# A nanobody against a DUF3168 protein from Rathayibacter

The target was a DUF3168 domain-containing protein from an unclassified Rathayibacter, possibly a single domain of it: MAELLAEPDLVDGLIDWLPERLEQNGAKATVSGRVEDAPHVRIVDTGGTDTRDGVLVGQQITLECFGRTLTESSRLMRVSSALIRSLVGEDYLPGVIVYRVGSLGGGANSADQVTKRNRYTRTLVVDTRLTAL

The starting binder was a nanobody (VHH): QVQLQESGGGVVGPGGSLRLACAFSGRTESIFSLAWFRQTPGEERDFVAAISWSYGFTSYGDFVEGRFTITRDNAKNTVNLQMNFLKPEDTADYYCAARLDEDEDDEYKYWGQGTQVTVSS

Modelled complex:
Amino acid sequence: MAELLAEPDLVDGLIDWLPERLEQNGAKATVSGRVEDAPHVRIVDTGGTDTRDGVLVGQQITLECFGRTLTESSRLMRVSSALIRSLVGEDYLPGVIVYRVGSLGGGANSADQVTKRNRYTRTLVVDTRLTAL
Amino acid sequence: QVQLQESGGGVVGPGGSLRLACAFSGRTESIFSLAWFRQTPGEERDFVAAISWSYGFTSYGDFVEGRFTITRDNAKNTVNLQMNFLKPEDTADYYCAARLDEDEDDEYKYWGQGTQVTVSS
């Protein structure tokens, strides 16, 4: 029987891993897939998933970083992005191996249209590999 | 090194369309993503759109509101920006930019010279 392969649950892995690392770097915040009160980082899968060479997979995620000030939201975005980039070549996320990370956007400063929260966003493409379910 | 050249700018009326192109050369196999930014004099550059080179994933600035579409042609080493329903506030210099695989930060490092888009009534 052929083994089922799928992209790893990158977003859940990041949600579990990132809060402690943010605190260690002076940028304490909660992390989840939902909009929450600042300081908070929201991580969502926003661009889909594509495969390469039968086993490599690109996943698009967006960071929405909410600060108590606009400066704090920008710092949360920059620190979160750098921490995620530090995963390359490491085994910090159980069941997820990260091969490459890069930004698509330039780090947009935009107020939340509905709530007017202090917010910075960044969209990343993360290369991982398919894994057994 | 990557060299970028924009083209396709011009003058159109409100509601009109333009198609910008960005041709690039040099270390093209190292490109991670390409993007369009725009700038009016005295202001910071605004993110317009980006596309990942390998995967074709796209991202757009909020003000685009579905009016612009970024596309790529890997065989021709070009990226295009189709701009529809143009408004006077879209008037700006438009820049193509590239980010390479080996870049260690999240900044676009390679920039073209820009092409002017003017939307006037």

The site lay mainly on the target's β-strands. Glycines and hydrophobic side chains, including G58, G102, L104 and V125, were accompanied by charged residues such as D50, R52, R100, R122 and D127, with R85 on a helix. Numbering is sequential along each chain and follows no antibody scheme.

All structures and binding effects described here were computed, and none was measured experimentally. Each trial added mutations to the reference, the best design up to that point.

## Trial 1: Y55F+F57R

Y55F+F57R made predicted binding weaker. In CDR2, Y55 had lain against target G58, V125 and D127, hydrogen-bonding to D127. Lacking the hydroxyl, F55 lost that bond and shifted toward target T51 and R52. R57 kept most of the old phenylalanine's packing and bonded to the backbone of target G47, G48 and G58. These bonds apparently did not compensate, though either mutation could have caused the loss.

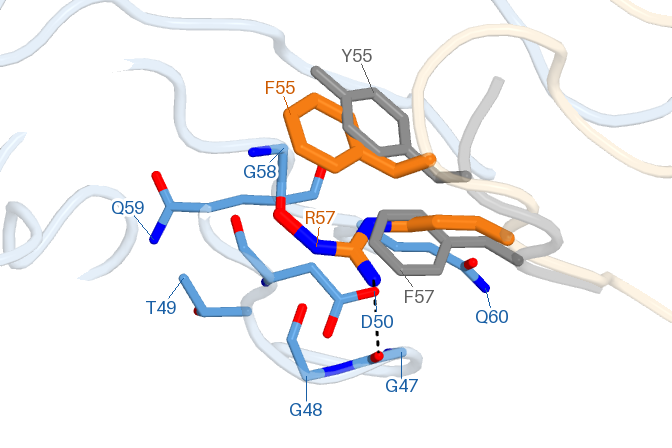
Y55F+F57R near target G47, G48, G58 and Q60, with old side chains in gray, new ones in orange and target residues in blue. Here and below, any dashes link polar atoms that lie close in one sampled model; a bond that most other predictions lack is treated as absent in the text.

## Trial 2: E104D+Y108V

The calculation was essentially indifferent to E104D+Y108V, both in CDR3. E104 had made a backbone hydrogen bond to target R85, which D104 only grazed. Y108 had packed against target L104 and bonded to its backbone, whereas V108 found no lasting contact. These interactions seemed dispensable, but the mutations were not kept.

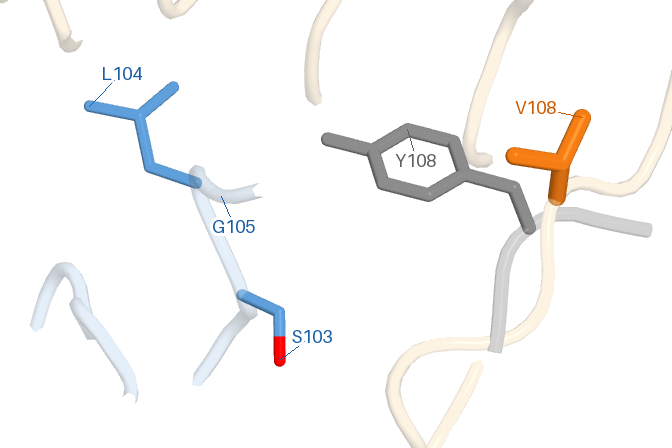
Y108V beside target S103, L104 and G105.

## Trial 3: A50F+R99Y

A50F+R99Y was computed to be strongly unfavorable, and no reliable complex emerged. A50 in CDR2 had rested on target L104, while R99 in CDR3 had sat near the like charge of target R85. A phenyl ring may not have fitted where a methyl group sufficed, although the tyrosine could also have been responsible.

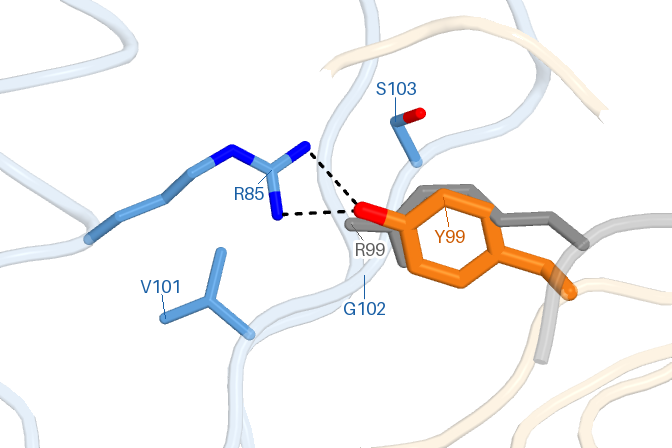
R99Y with target R85, V101, G102 and S103.

## Trial 4: S52F

S52F brought a large predicted loss. The CDR2 serine had only brushed target L104 and V125, and with phenylalanine the binder could not be placed with confidence. The light contact probably did not mean there was room for a ring.

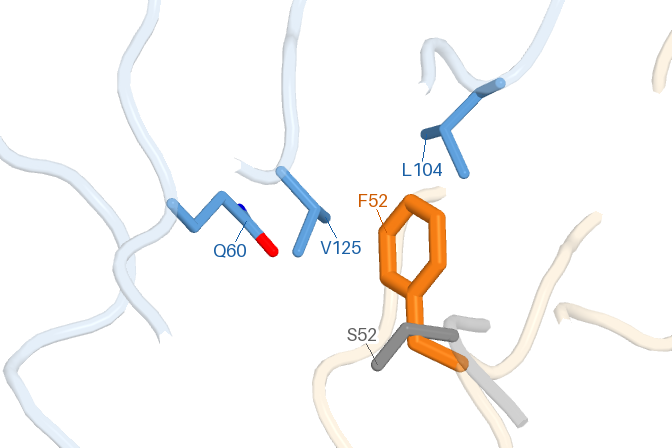
S52F near target Q60, L104 and V125.

## Trial 5: D101N

Predicted binding was about the same with D101N, which was not retained. The CDR3 aspartate had packed against target R100 and formed a salt bridge with it. Asparagine, similar in shape but neutral, made a hydrogen bond instead, suggesting that the charge was not essential.

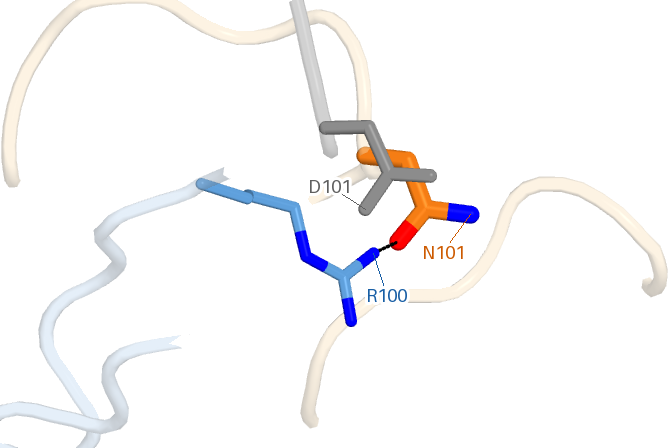
D101N beside target R100.

## Trial 6: S33H+D101V

The calculation disfavored S33H+D101V. S33 in CDR1 had hydrogen-bonded to the backbone of target S103. Histidine kept that bond, added one to target G102, and packed on G102, L104 and V125. V101 still touched target R100 but offered it no polar partner, and binder F32 lost contact with target V125. Crowding by histidine or the missing polar interaction might explain the result.

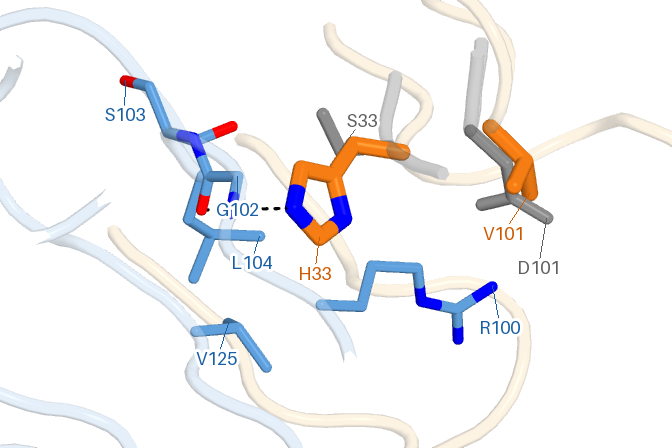
S33H+D101V with target R100, G102, S103, L104 and V125.

## Trial 7: S33A

S33A left predicted binding essentially unchanged, and the reference stayed. Alanine gave up the serine's hydrogen bond to the target S103 backbone and only grazed target L104. That bond apparently contributed little net benefit, perhaps because water could satisfy the same groups.

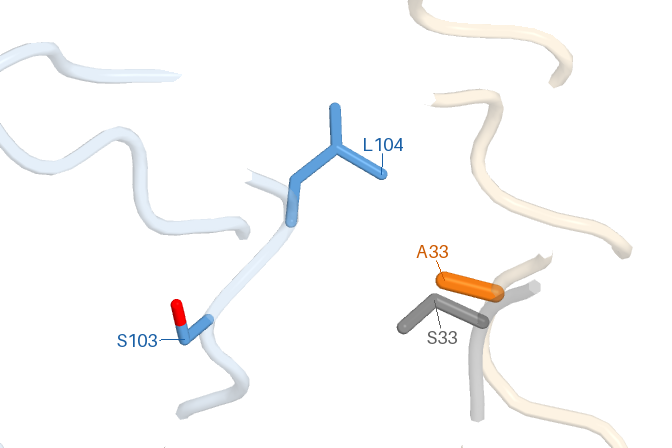
S33A next to target S103 and L104.

## Trial 8: F32V

With F32V, predicted binding was far weaker and no dependable pose remained. The CDR1 phenylalanine had spread across target R100, V101, G102 and V125. Glycine leaves a strand's backbone exposed to a flat ring, and valine, although hydrophobic, was probably too short to cover this surface.

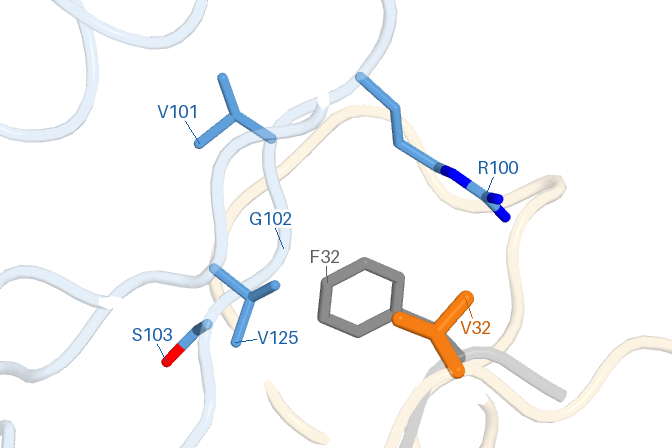
F32V opposite target R100, V101, G102 and V125.

## Trial 9: S52D+S54T

S52D+S54T gave a predicted gain and became the reference. Both CDR2 serines had made only glancing contacts. D52 now packed on target V125, while T54 packed on target R52 and hydrogen-bonded to target R100. In CDR3, D106 and Y108 gained bonds to the backbone of target S103 and G105, respectively. Modest enlargement may have tightened the fit, and an acid may have suited the arginine-rich surroundings, but neither mutation was tested alone.

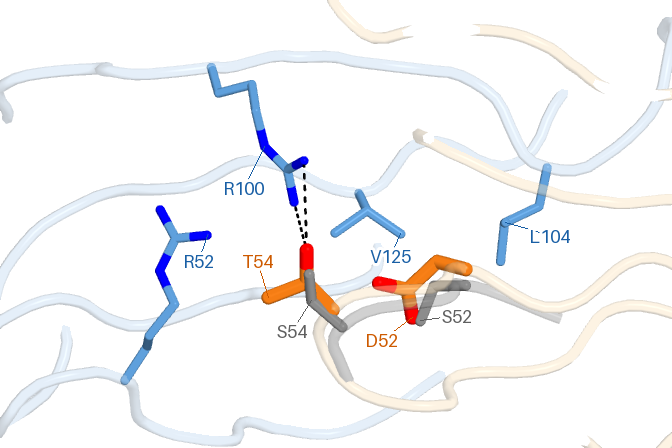
S52D+S54T with target R52, R100, L104 and V125.

## Trial 10: Y55S

Y55S was strongly disfavored by the calculation. In the new reference, Y55 packed on target D50, G58, V125 and D127 and hydrogen-bonded to D127 and the G58 backbone. Serine retained only the contact with target D50, and binder T54 lost its bond to target R100. A hydroxyl was apparently of little use without the ring that positioned it and covered the surface.

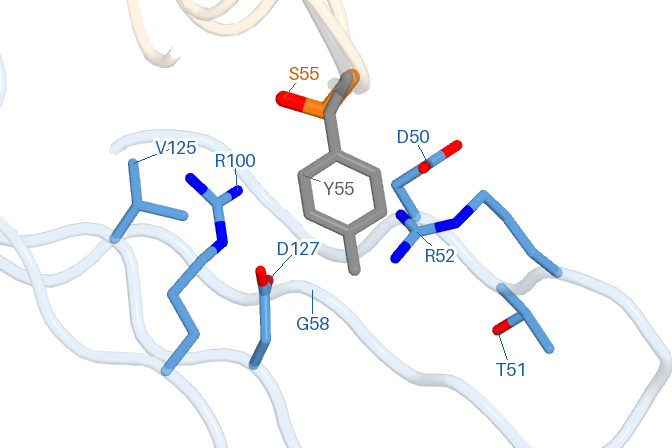
Y55S near target D50, G58, V125 and D127.

## Trial 11: F32R

F32R was computed to be unfavorable. Arginine kept the ring's contacts with target R100 and G102, bonded to the V125 backbone and formed a salt bridge with target D127. However, it no longer packed on target V101 or V125, and it brought positive charge close to R100. Lost packing and repulsion plausibly outweighed the new polar interactions.

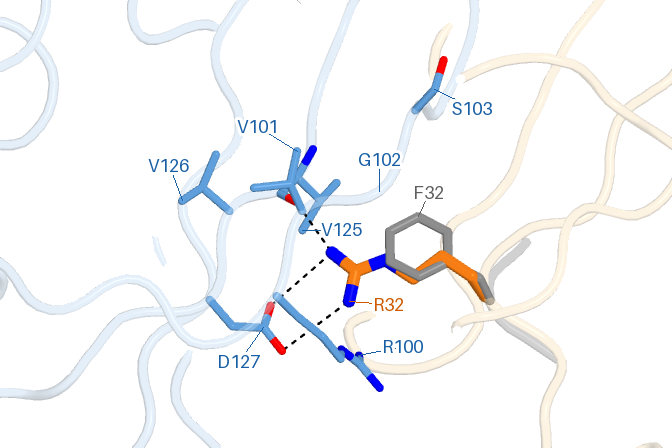
F32R with target R100, G102, V125 and D127.

## Trial 12: A50S+R99T

A predicted loss followed A50S+R99T. S50 preserved the alanine's packing on target L104 and added a bond to its backbone. R99 had only skimmed target S103, and T99 made no persistent contact. Binder Y108 lost its bond to the target G105 backbone. Burying a hydroxyl beside leucine may have been costly, but the contacts gave no clear explanation.

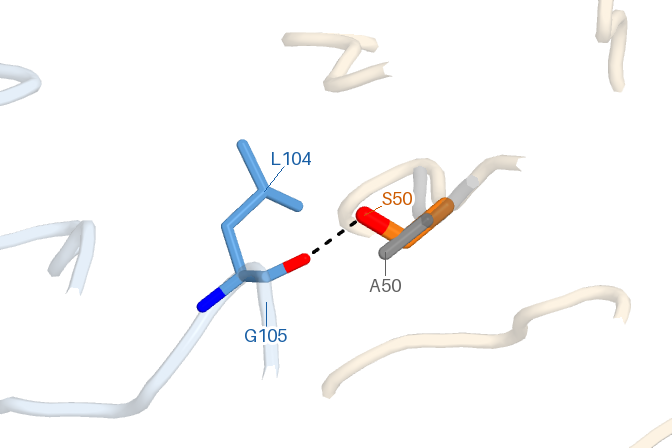
A50S beside target L104 and G105.

## Trial 13: K109H

Predicted binding was stronger with K109H, which was carried forward. Neither lysine nor histidine at this CDR3 position made lasting contact with the target. Elsewhere, framework F47 gained packing on target G106, and binder D106 lost its bond to the target S103 backbone. The contacts did not explain the gain, which might have reflected loop shape or reduced positive charge facing a basic site.

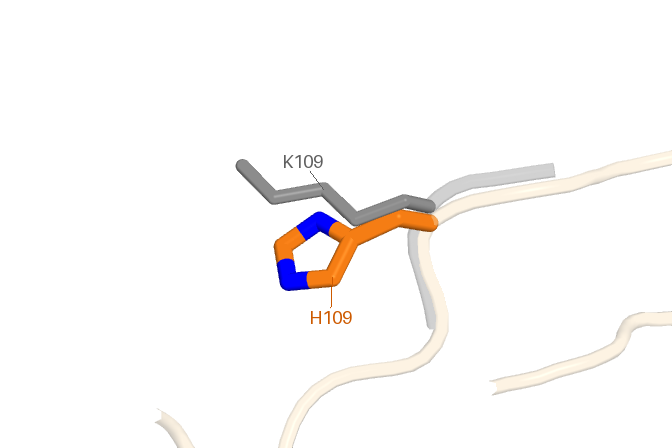
K109H, with no target residue close enough to be drawn.

## Trial 14: Y55P

Y55P caused a large predicted loss. Proline touched target D50 and G58 but lost the tyrosine's hydrogen bonds and its packing on target V125 and D127. As with serine, binder T54 let go of target R100. Proline may have strained the loop, but short reach was the likelier cause common to both replacements.

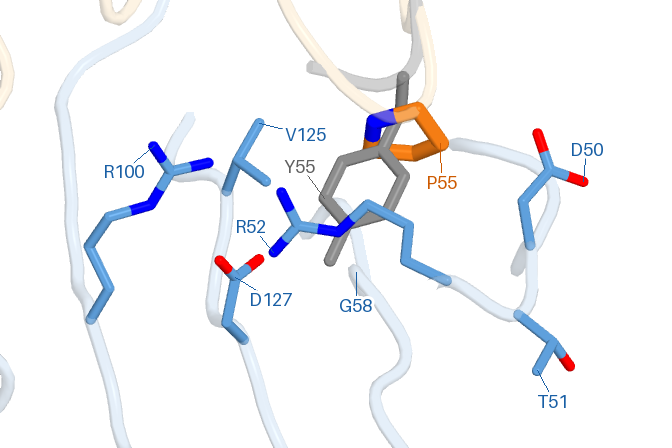
Y55P near target D50, G58, V125 and D127.

## Trial 15: S33A+F57L

S33A+F57L was disfavored by the calculation. A33 again lacked the bond to target S103. F57 had covered target G48, T49, D50, G58, Q59, Q60 and V125, of which leucine reached only G48, Q60 and V125. Because S33A alone had been neutral in an earlier reference, the loss of the broad ring was the more probable cause.

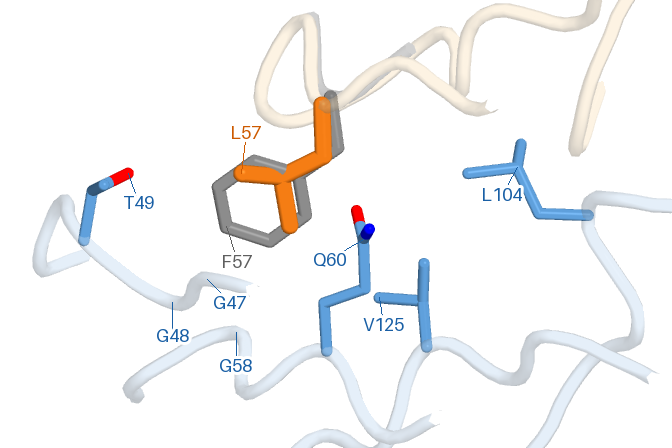
F57L with target G48, T49, G58, Q60 and V125.

## Trial 16: F32H+Y55R

For F32H+Y55R, predicted binding was weaker. H32 kept the phenylalanine's packing on target R100 and G102 but not on V101 or V125. R55 formed salt bridges with target D50 and D127, yet approached the like charge of target R52 and gave up the tyrosine's packing on V125. Both mutations reduced hydrophobic coverage, which charge pairing apparently could not replace; their separate effects remained unresolved.

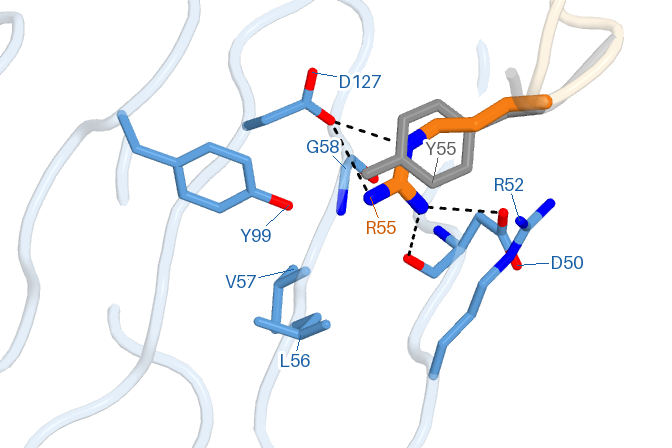
Y55R among target D50, R52, G58 and D127.

## Trial 17: T58L+R99H

The calculation favored T58L+R99H, and both mutations were kept. In CDR2, L58 preserved the threonine's hydrogen bond to target Q60, which used the binder's backbone. R99 had by now been bonded to target S103; histidine bonded to that residue's backbone and packed on both it and target G102. Binder F32 also reached S103, and framework E44 bonded to target Y120. A compact, largely neutral ring may have suited this strand, though leucine's share of the gain was unknown.

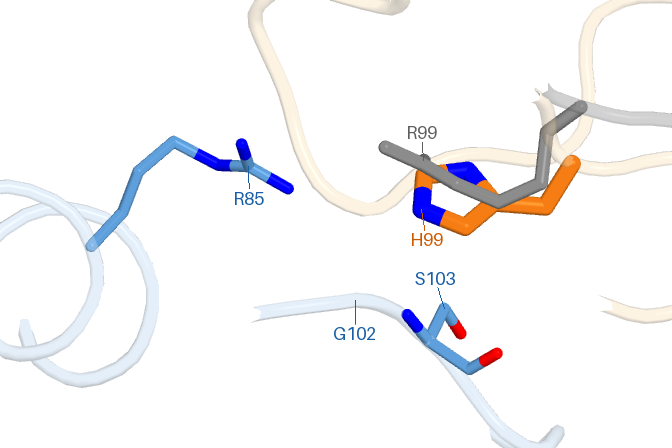
R99H with target R85, G102 and S103.

## The resulting design

The best design carried S52D+S54T+T58L+R99H+K109H. Its modeled interface was confident, and its predicted binding was far stronger than that of the starting nanobody.

Its sequence was: QVQLQESGGGVVGPGGSLRLACAFSGRTESIFSLAWFRQTPGEERDFVAAIDWTYGFLSYGDFVEGRFTITRDNAKNTVNLQMNFLKPEDTADYYCAAHLDEDEDDEYHYWGQGTQVTVSS

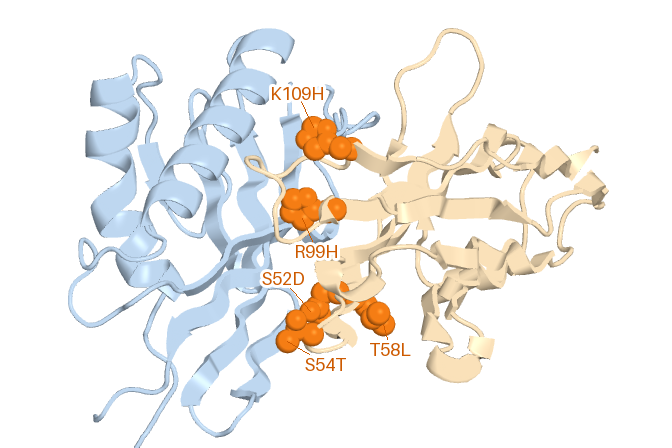
The final complex, with the target in pale blue, the binder in pale orange and side chains differing from the start as orange spheres.

## What the predictions favored at this site

The predictions favored aromatic side chains lying across the target's glycine-rich strands and converging on V125. Binder F32 covered target R100 through S103, while Y55 combined packing with hydrogen bonds to target G58 and D127. Single replacements at either position were all unfavorable. F57, spanning target G48 to D50 and G58 to Q60, also appeared important, although it was changed only in pairs.

Around these rings, the calculation preferred modest side chains: alanine at binder position 50 against target L104, aspartate with threonine at 52 and 54, and histidine at 99, tested together with L58. Histidine at 109 helped without direct contact. Binder D62, D101, D106 and E107 paired with target R119, R100, R85 and R122, respectively, although the charge at 101 seemed optional, as did the hydroxyl at 33.

The changes to avoid, according to the predictions, were shortening the binder's anchoring aromatics, exchanging them for arginine, and introducing a bulky ring at position 52 or possibly 50. Added hydrogen bonds and salt bridges did not rescue designs that gave up aromatic packing.